Designing a minibinder for an archaeal endonuclease

This site on an archaeal endonuclease poses a mixed chemical problem. Its strands and neighboring helix present oily side chains, exposed backbone and charged groups close together, so a binder must cover nonpolar surface without leaving polar atoms stranded away from water.

Target sequence: MAFFVYMLRCSDGSLYTGYTSDLRRRLEEHKNGRGSRYVRSRLPVYLVHVEGFTRRKDAMKREREIKKLSRKQKKRLAGS

Starting binder, 89 residues: MKSFGNGLLLDFPTKQLKLIIKGVLNMLKRNKKEKPEDYKEHKEEFDKLYDELKDFLENKEDLSKKDKKEITKILEKIVKKMEEIDAKN

Backbone model:
Amino acid sequence: MAFFVYMLRCSDGSLYTGYTSDLRRRLEEHKNGRGSRYVRSRLPVYLVHVEGFTRRKDAMKREREIKKLSRKQKKRLAGS
Amino acid sequence: MKSFGNGLLLDFPTKQLKLIIKGVLNMLKRNKKEKPEDYKEHKEEFDKLYDELKDFLENKEDLSKKDKKEITKILEKIVKKMEEIDAKN
């Protein structure tokens, strides 16, 4: 089972980071207002970054790393 | 395909699907560096699948429904093989 760390650009220009084992389902949840409270209040959202992992622990570690980045550093990821 | 849900990636616009392709290809690149001997045994298969995805990324500005179905199958093959290799310890 693969795991994905992803970033969404929100309507206020902010960047949301999450991880999931089912990228399609999770993105649909966010878009339909069934995701996190942060994203629900900032619709519409757009996928801007994806990183894949074969192990959950690596995805969880990477999600934490990305969440600690500055806004400028997150914007660089979203541009890649 | 479990990693991409039950359906095909048909609901993604071209730009977002290309982000997913890049995310999987980066995963493959990283895993090859971490386990070079394990991946060497499957080099021909991975090279073929890699080249097919790169062709979609580089040579198709827009992706048809048929393209998206093919891309989904290729992504499923790559991810499944990487999971099998990772499970070997």

All structures and binding effects here are computed predictions, not measurements. Each variant is built on the current lead, the best design so far. Target residues are marked as such; all others are the binder's.

Leu19, in the first helix, rests on target Leu47 and Val48, Val79 grazes target Ala2, and Lys2 has no steady partner. Does changing Lys2 to Tyr, Leu19 to Met and Val79 to His weaken the interaction? Yes, predicted binding weakens greatly. No reliable bound arrangement emerges, so the cause cannot be traced.

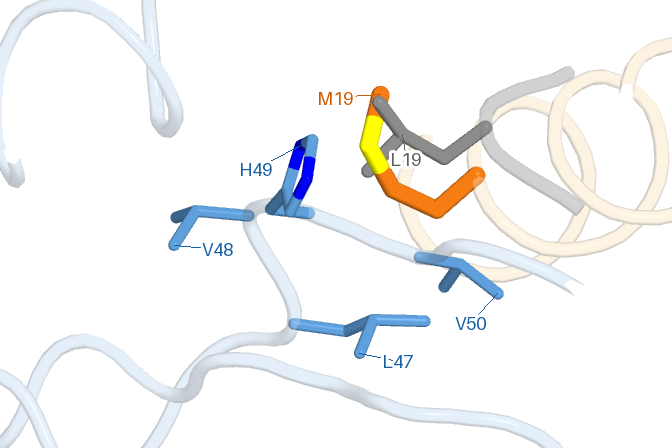
Leu19 to Met beside target Leu47 through Val50, with the old side chain gray, the new one orange and target residues blue. Dashes in these pictures mark polar contacts in a single prediction; the discussion ignores those that don't recur across predictions.

Gly23, in the same helix, only brushes target Val50 and Gly52. Is Gly23 to Ala expected to increase affinity? Yes, an increase is expected, and this variant becomes the current lead. Ala23 sits against target Val50 and Glu51. Its methyl group probably fills a small gap over the strand, and alanine also favors a helix more than glycine does.

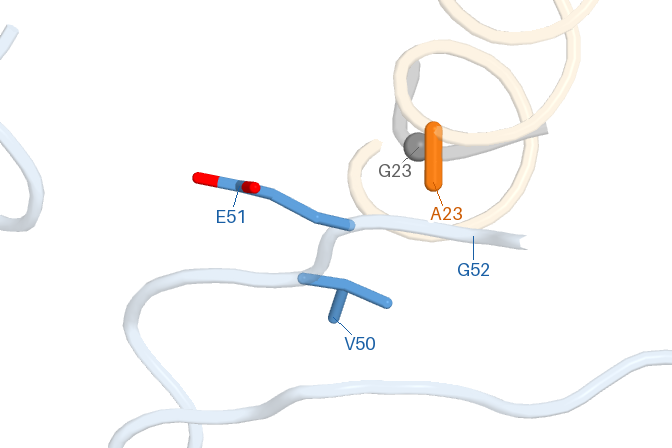
Gly23 to Ala with target Val50, Glu51 and Gly52.

Leu8 leans on target Arg24, Ala23 meets the strand, and Arg30 hydrogen-bonds to the backbone of target Gly52 while lying against target Phe53. Should a variant with Leu8 to Asp, Ala23 to Phe and Arg30 to Ile bind worse than the current lead? Yes, it is predicted to bind far worse. It finds no convincing placement; plausibly the ring crowds the strand, and isoleucine cannot replace arginine's hydrogen bond.

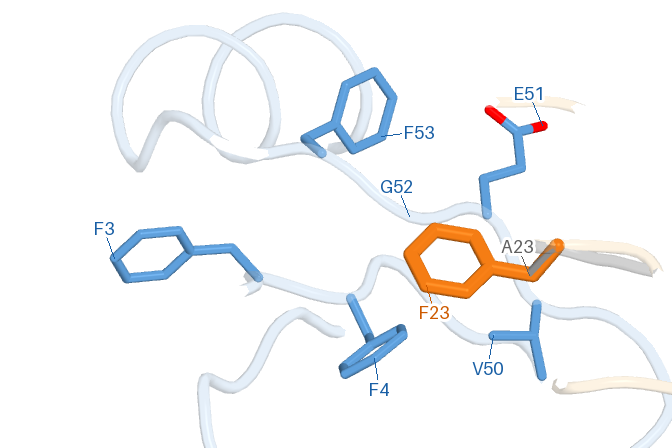
Ala23 to Phe, overlaid on the earlier pose, near target Phe3, Phe4 and Val50 through Phe53.

In the opening loop, Ser3 hydrogen-bonds to the backbone of target Ala2, Leu8 touches target Arg24, and Phe12 covers target Arg24 and Leu27. Say we change Ser3 to Leu, Leu8 to Ile and Phe12 to Leu: gain, loss or no real change? A predicted loss. Leu3 reaches target Phe4 and Ile8 keeps its partner, but Leu12 disengages and Asp11 loses its salt bridge to target Arg24. A looser hold on the target's helix may be responsible.

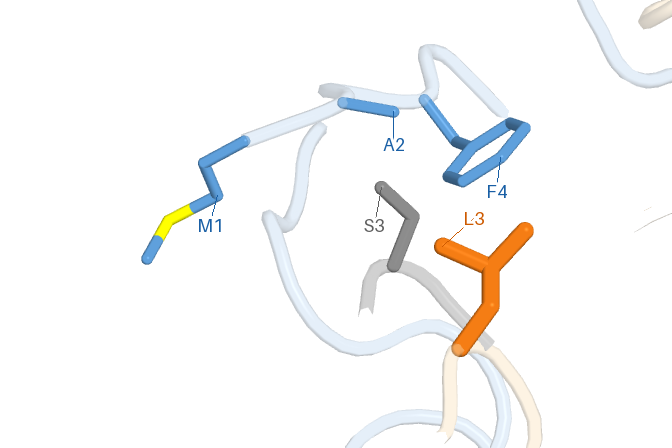
Ser3 to Leu with target Met1, Ala2 and Phe4.

Leu19, Ala23 and Arg30 line up along the target strand, from its Leu47 to its Phe53. With Leu19 to Trp, Ala23 to Asn and Arg30 to Phe, would the binder lose grip? Yes, its modelled grip loosens sharply. No dependable complex results, perhaps because the added bulk keeps the helix from lying flat.

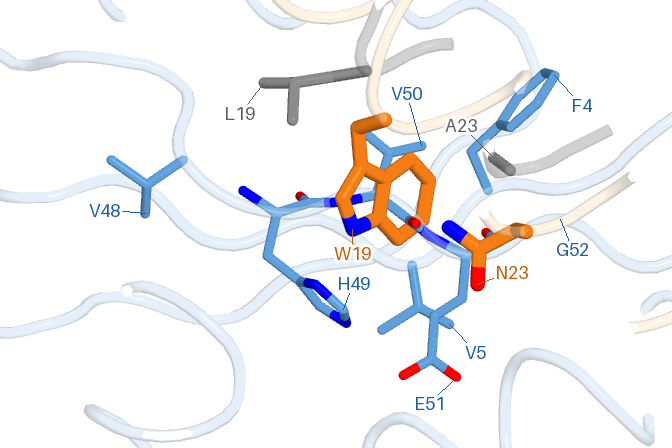
Leu19 to Trp and Ala23 to Asn, overlaid on the earlier pose, near target Phe4 and Val48 through Gly52.

Gln16 touches target Leu47, Leu19 touches target Leu47 and Val48, and Asp86, in the fourth helix, hydrogen-bonds to target Thr54. Is a variant with Gln16 to Glu, Leu19 to Ile and Asp86 to Ala a stronger or weaker binder? Stronger, by prediction, and all three substitutions carry forward. Glu16 forms a salt bridge with target Lys31 and a hydrogen bond to the backbone of target Leu47. Ile19, branched closer to its backbone, spans target Leu47 through Val50, and Ala86 rests on target Thr54. Charge pairing and broader packing may both help, though their shares cannot be separated.

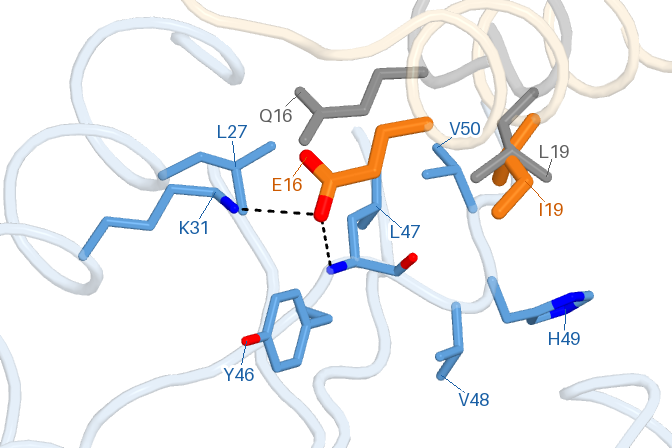
Leu19 to Ile and Gln16 to Glu with target Leu27, Lys31 and Tyr46 through Val50.

The binder's loop residue Phe4 lies against the target's own Phe4. Does Phe4 to Arg weaken the interaction? No, the computed interaction is essentially unaffected, and the current lead stands. A hydrogen bond from the backbone of Arg4 to target Arg24 may offset the lost ring contact.

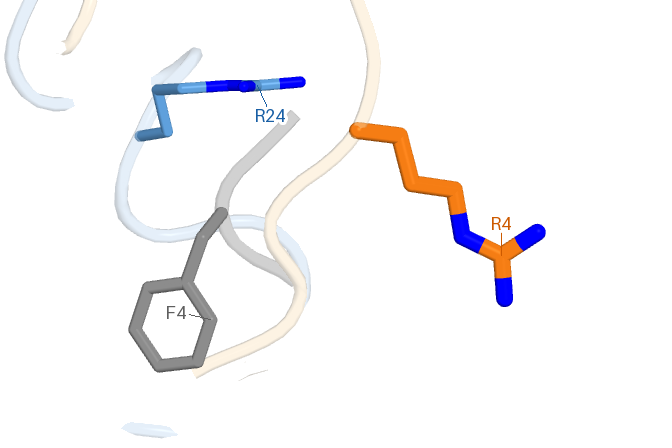
Phe4 to Arg near target Arg24, with the old binder overlaid on the new pose.

Lys2 still has no steady partner, Leu8 touches target Arg24, and Phe12 now meets target Leu27 and Lys31. Are Lys2 to Ser, Leu8 to Gly and Phe12 to Leu together expected to increase affinity? Yes, an increase is expected, making this the current lead. Ser2 stays free, Gly8 only skims target Arg24, and Leu12 retains target Leu27. These contacts do not explain the gain. Leu12 also appears in an earlier losing variant, so its surroundings may matter.

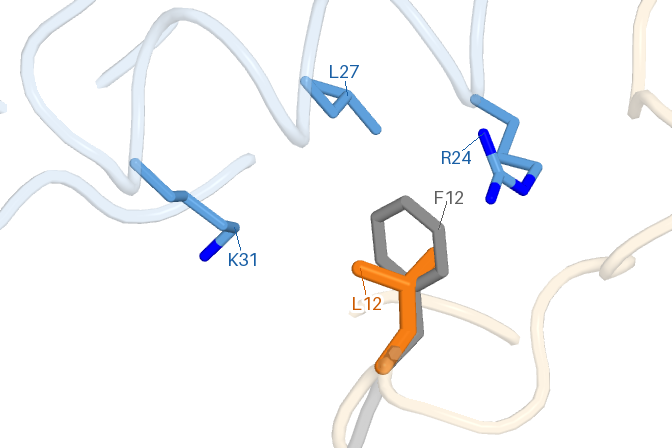
Phe12 to Leu with target Arg24, Leu27 and Lys31.

Arg30 holds target Gly52 and Phe53, while Asn31 and Met82 graze target Thr54. Suppose we change Arg30 to Lys, Asn31 to Tyr and Met82 to Lys: gain, loss or no real change? A large predicted loss. Lys30 lacks the hydrogen bond and scarcely reaches target Phe53, and Tyr31 finds no partner. Lys82 meets target Thr54, but Met27 and Ala86 leave it. Arginine's flat, hydrogen-bonding tip may matter more than charge alone.

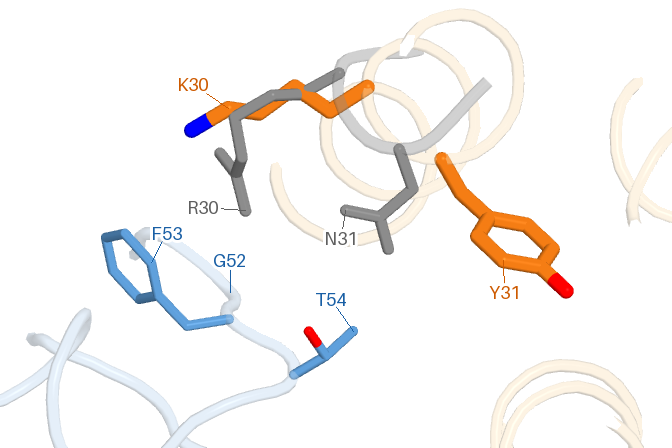
Arg30 to Lys and Asn31 to Tyr with target Gly52, Phe53 and Thr54.

Ile20 nestles against target Leu23 and Leu47, while Gly8 brushes target Arg24 and Lys22 brushes target Ser80. Would Gly8 to Leu, Ile20 to Ser and Lys22 to Gln loosen the grip? Yes, the modelled grip is much looser. The binder sits differently, with Ser20 hydrogen-bonding to the backbone of target Leu47, Leu8 grazing target Lys31 and Gln22 free. Small, polar serine probably covers the two leucines poorly.

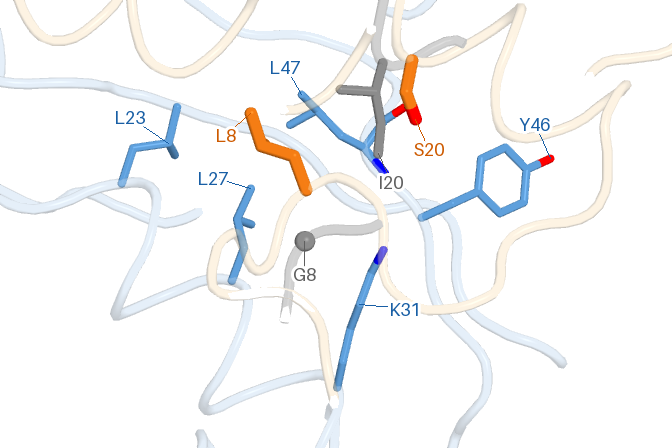
Ile20 to Ser and Gly8 to Leu near target Leu23, Lys31 and Leu47, with the old binder overlaid on the new pose.

Ser3 and, faintly, Val24 touch target Phe4, while Glu83 lies on target Met1 and Ala2, bonding to the latter's backbone. Do Ser3 to Asn, Val24 to Ile and Glu83 to His make a stronger or weaker binder? Weaker, as computed. Yet Asn3 hydrogen-bonds with target Ala2, Ser21 and Leu23, Ile24 presses on target Phe4, and His83 bonds to the backbone of target Met1. The contacts leave the decline unexplained.

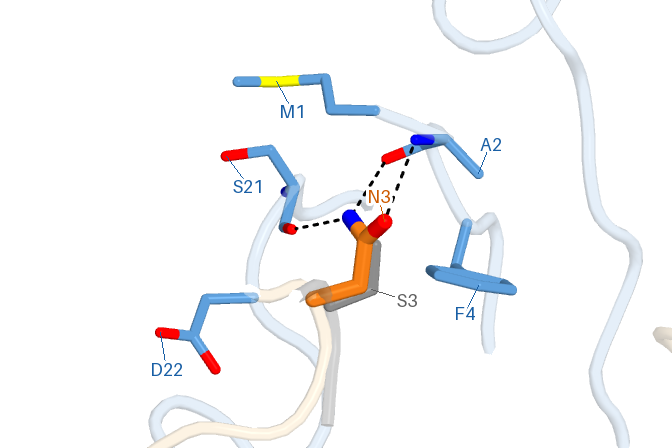
Ser3 to Asn with target Met1, Ala2, Phe4, Ser21 and Asp22.

The binder's Phe4 now contacts target Phe4 and Leu23. Does Phe4 to Glu weaken the interaction? Yes, predicted binding falls steeply. Glu4 has no steady partner, and Ser3 and Ala86 lose their packing. Since arginine is tolerated in an earlier lead, the trouble may be negative charge without a compensating contact, rather than the missing ring alone.

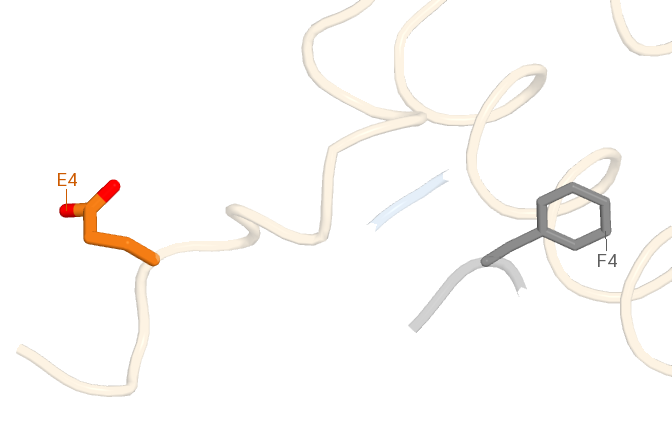
Phe4 to Glu, with the old binder overlaid on the new pose.

The binder's Met1 makes no lasting target contact. Is Met1 to Gln expected to increase affinity? No; no real change is expected, and methionine stays. Gln1 is equally unengaged, which likely explains the result.

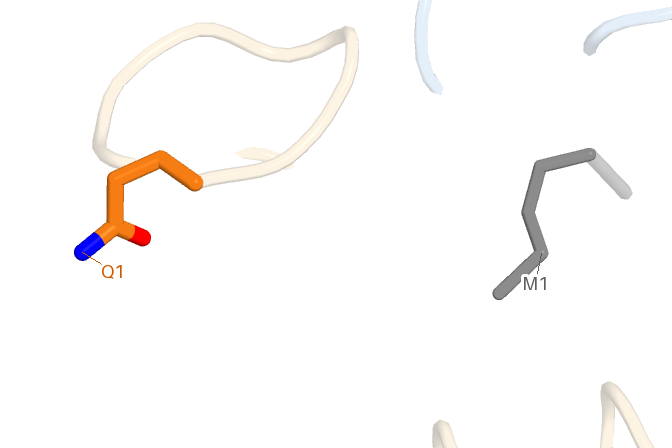
Met1 to Gln, with the old binder overlaid on the new pose.

Gly5 skims target Arg24, Ile20 bridges target Leu23 and Leu47, and Lys22 grazes target Ser80. Should a variant with Gly5 to Arg, Ile20 to Met and Lys22 to Phe bind worse? Yes, far worse in the prediction. Arg5 only brushes target Asp22, Arg24 and Arg25, Phe22 has no partner, and Met20 keeps only target Leu23. Flexible methionine may fit less snugly than isoleucine, though the other substitutions could contribute.

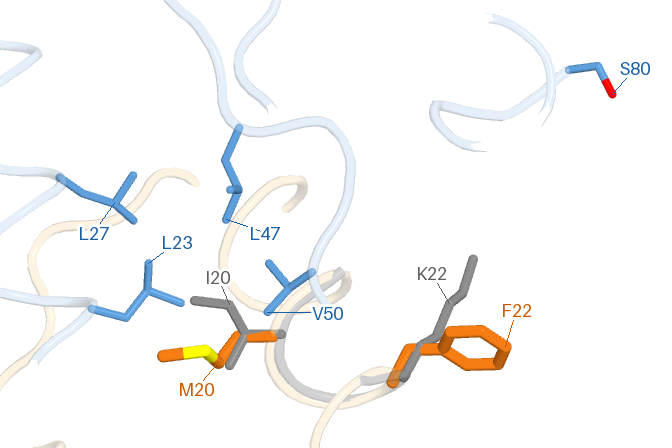
Ile20 to Met and Lys22 to Phe with target Leu23, Leu27, Leu47, Val50 and Ser80.

Ala23 sits on target Val50, Arg30 holds target Gly52 and Phe53, and Met82 just reaches target Thr54. Say we change Ala23 to Lys, Arg30 to Ala and Met82 to Glu: gain, loss or no real change? A large computed loss. The binder shifts, Lys23 and Ala30 lose contact, and Glu82 pairs with target Arg24. That salt bridge apparently cannot replace the fit along the strand.

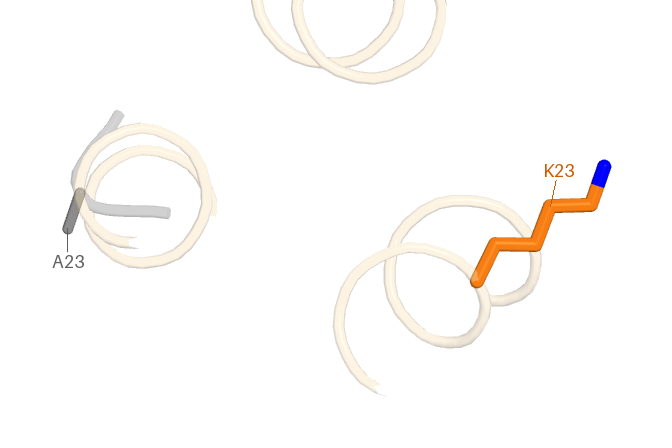
Ala23 to Lys, with the old binder overlaid on the new pose.

Glu83 touches target Met1 and hydrogen-bonds to the backbone of target Ala2. Would Glu83 to Ala cost the binder its grip? No, the predicted grip stays about the same, and the current lead is retained. Ala83 still touches target Met1, and Glu16 regains its bond to target Leu47, suggesting that the lost hydrogen bond is dispensable or offset.

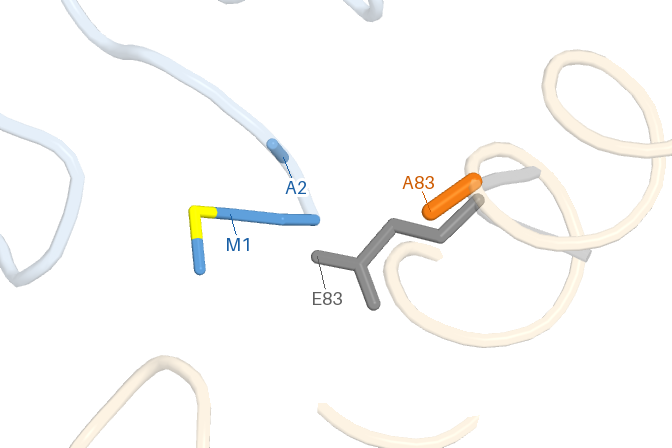
Glu83 to Ala with target Met1 and Ala2.

The best design carries Lys2 to Ser, Leu8 to Gly, Phe12 to Leu, Gln16 to Glu, Leu19 to Ile, Gly23 to Ala and Asp86 to Ala. Its interface is modelled with confidence, and it is predicted to bind far better than the start.

Final sequence: MSSFGNGGLLDLPTKELKIIIKAVLNMLKRNKKEKPEDYKEHKEEFDKLYDELKDFLENKEDLSKKDKKEITKILEKIVKKMEEIAAKN

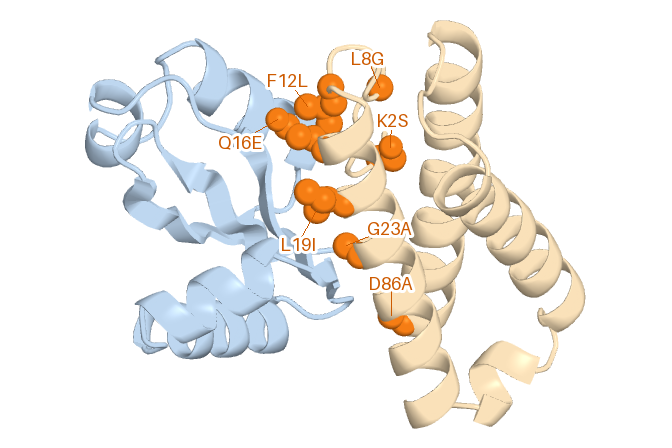
The final complex, with the target pale blue, the binder pale orange and side chains that differ from the start as orange spheres.

The predictions favor a first helix fitted closely to the target strand: small Ala23 against target Val50, branched Ile19 along target Leu47 through Val50, Ile20 on target Leu23 and Leu47, and Met27 over target Gly52 through Thr54. Polar partners flank this core, Glu16 for target Lys31 and Arg30 for the backbone of target Gly52. Phe4, Leu12 and Ala86 add nonpolar contacts around it, while positions 1 and 83 tolerate the single substitutions tried.

The predictions disfavor glutamate at position 4, and variants that enlarge Ala23 or replace Ile20 or Arg30. Of the gains and losses, only those from Ala23 and Glu4 are isolated; the other preferences are inferred from combined substitutions.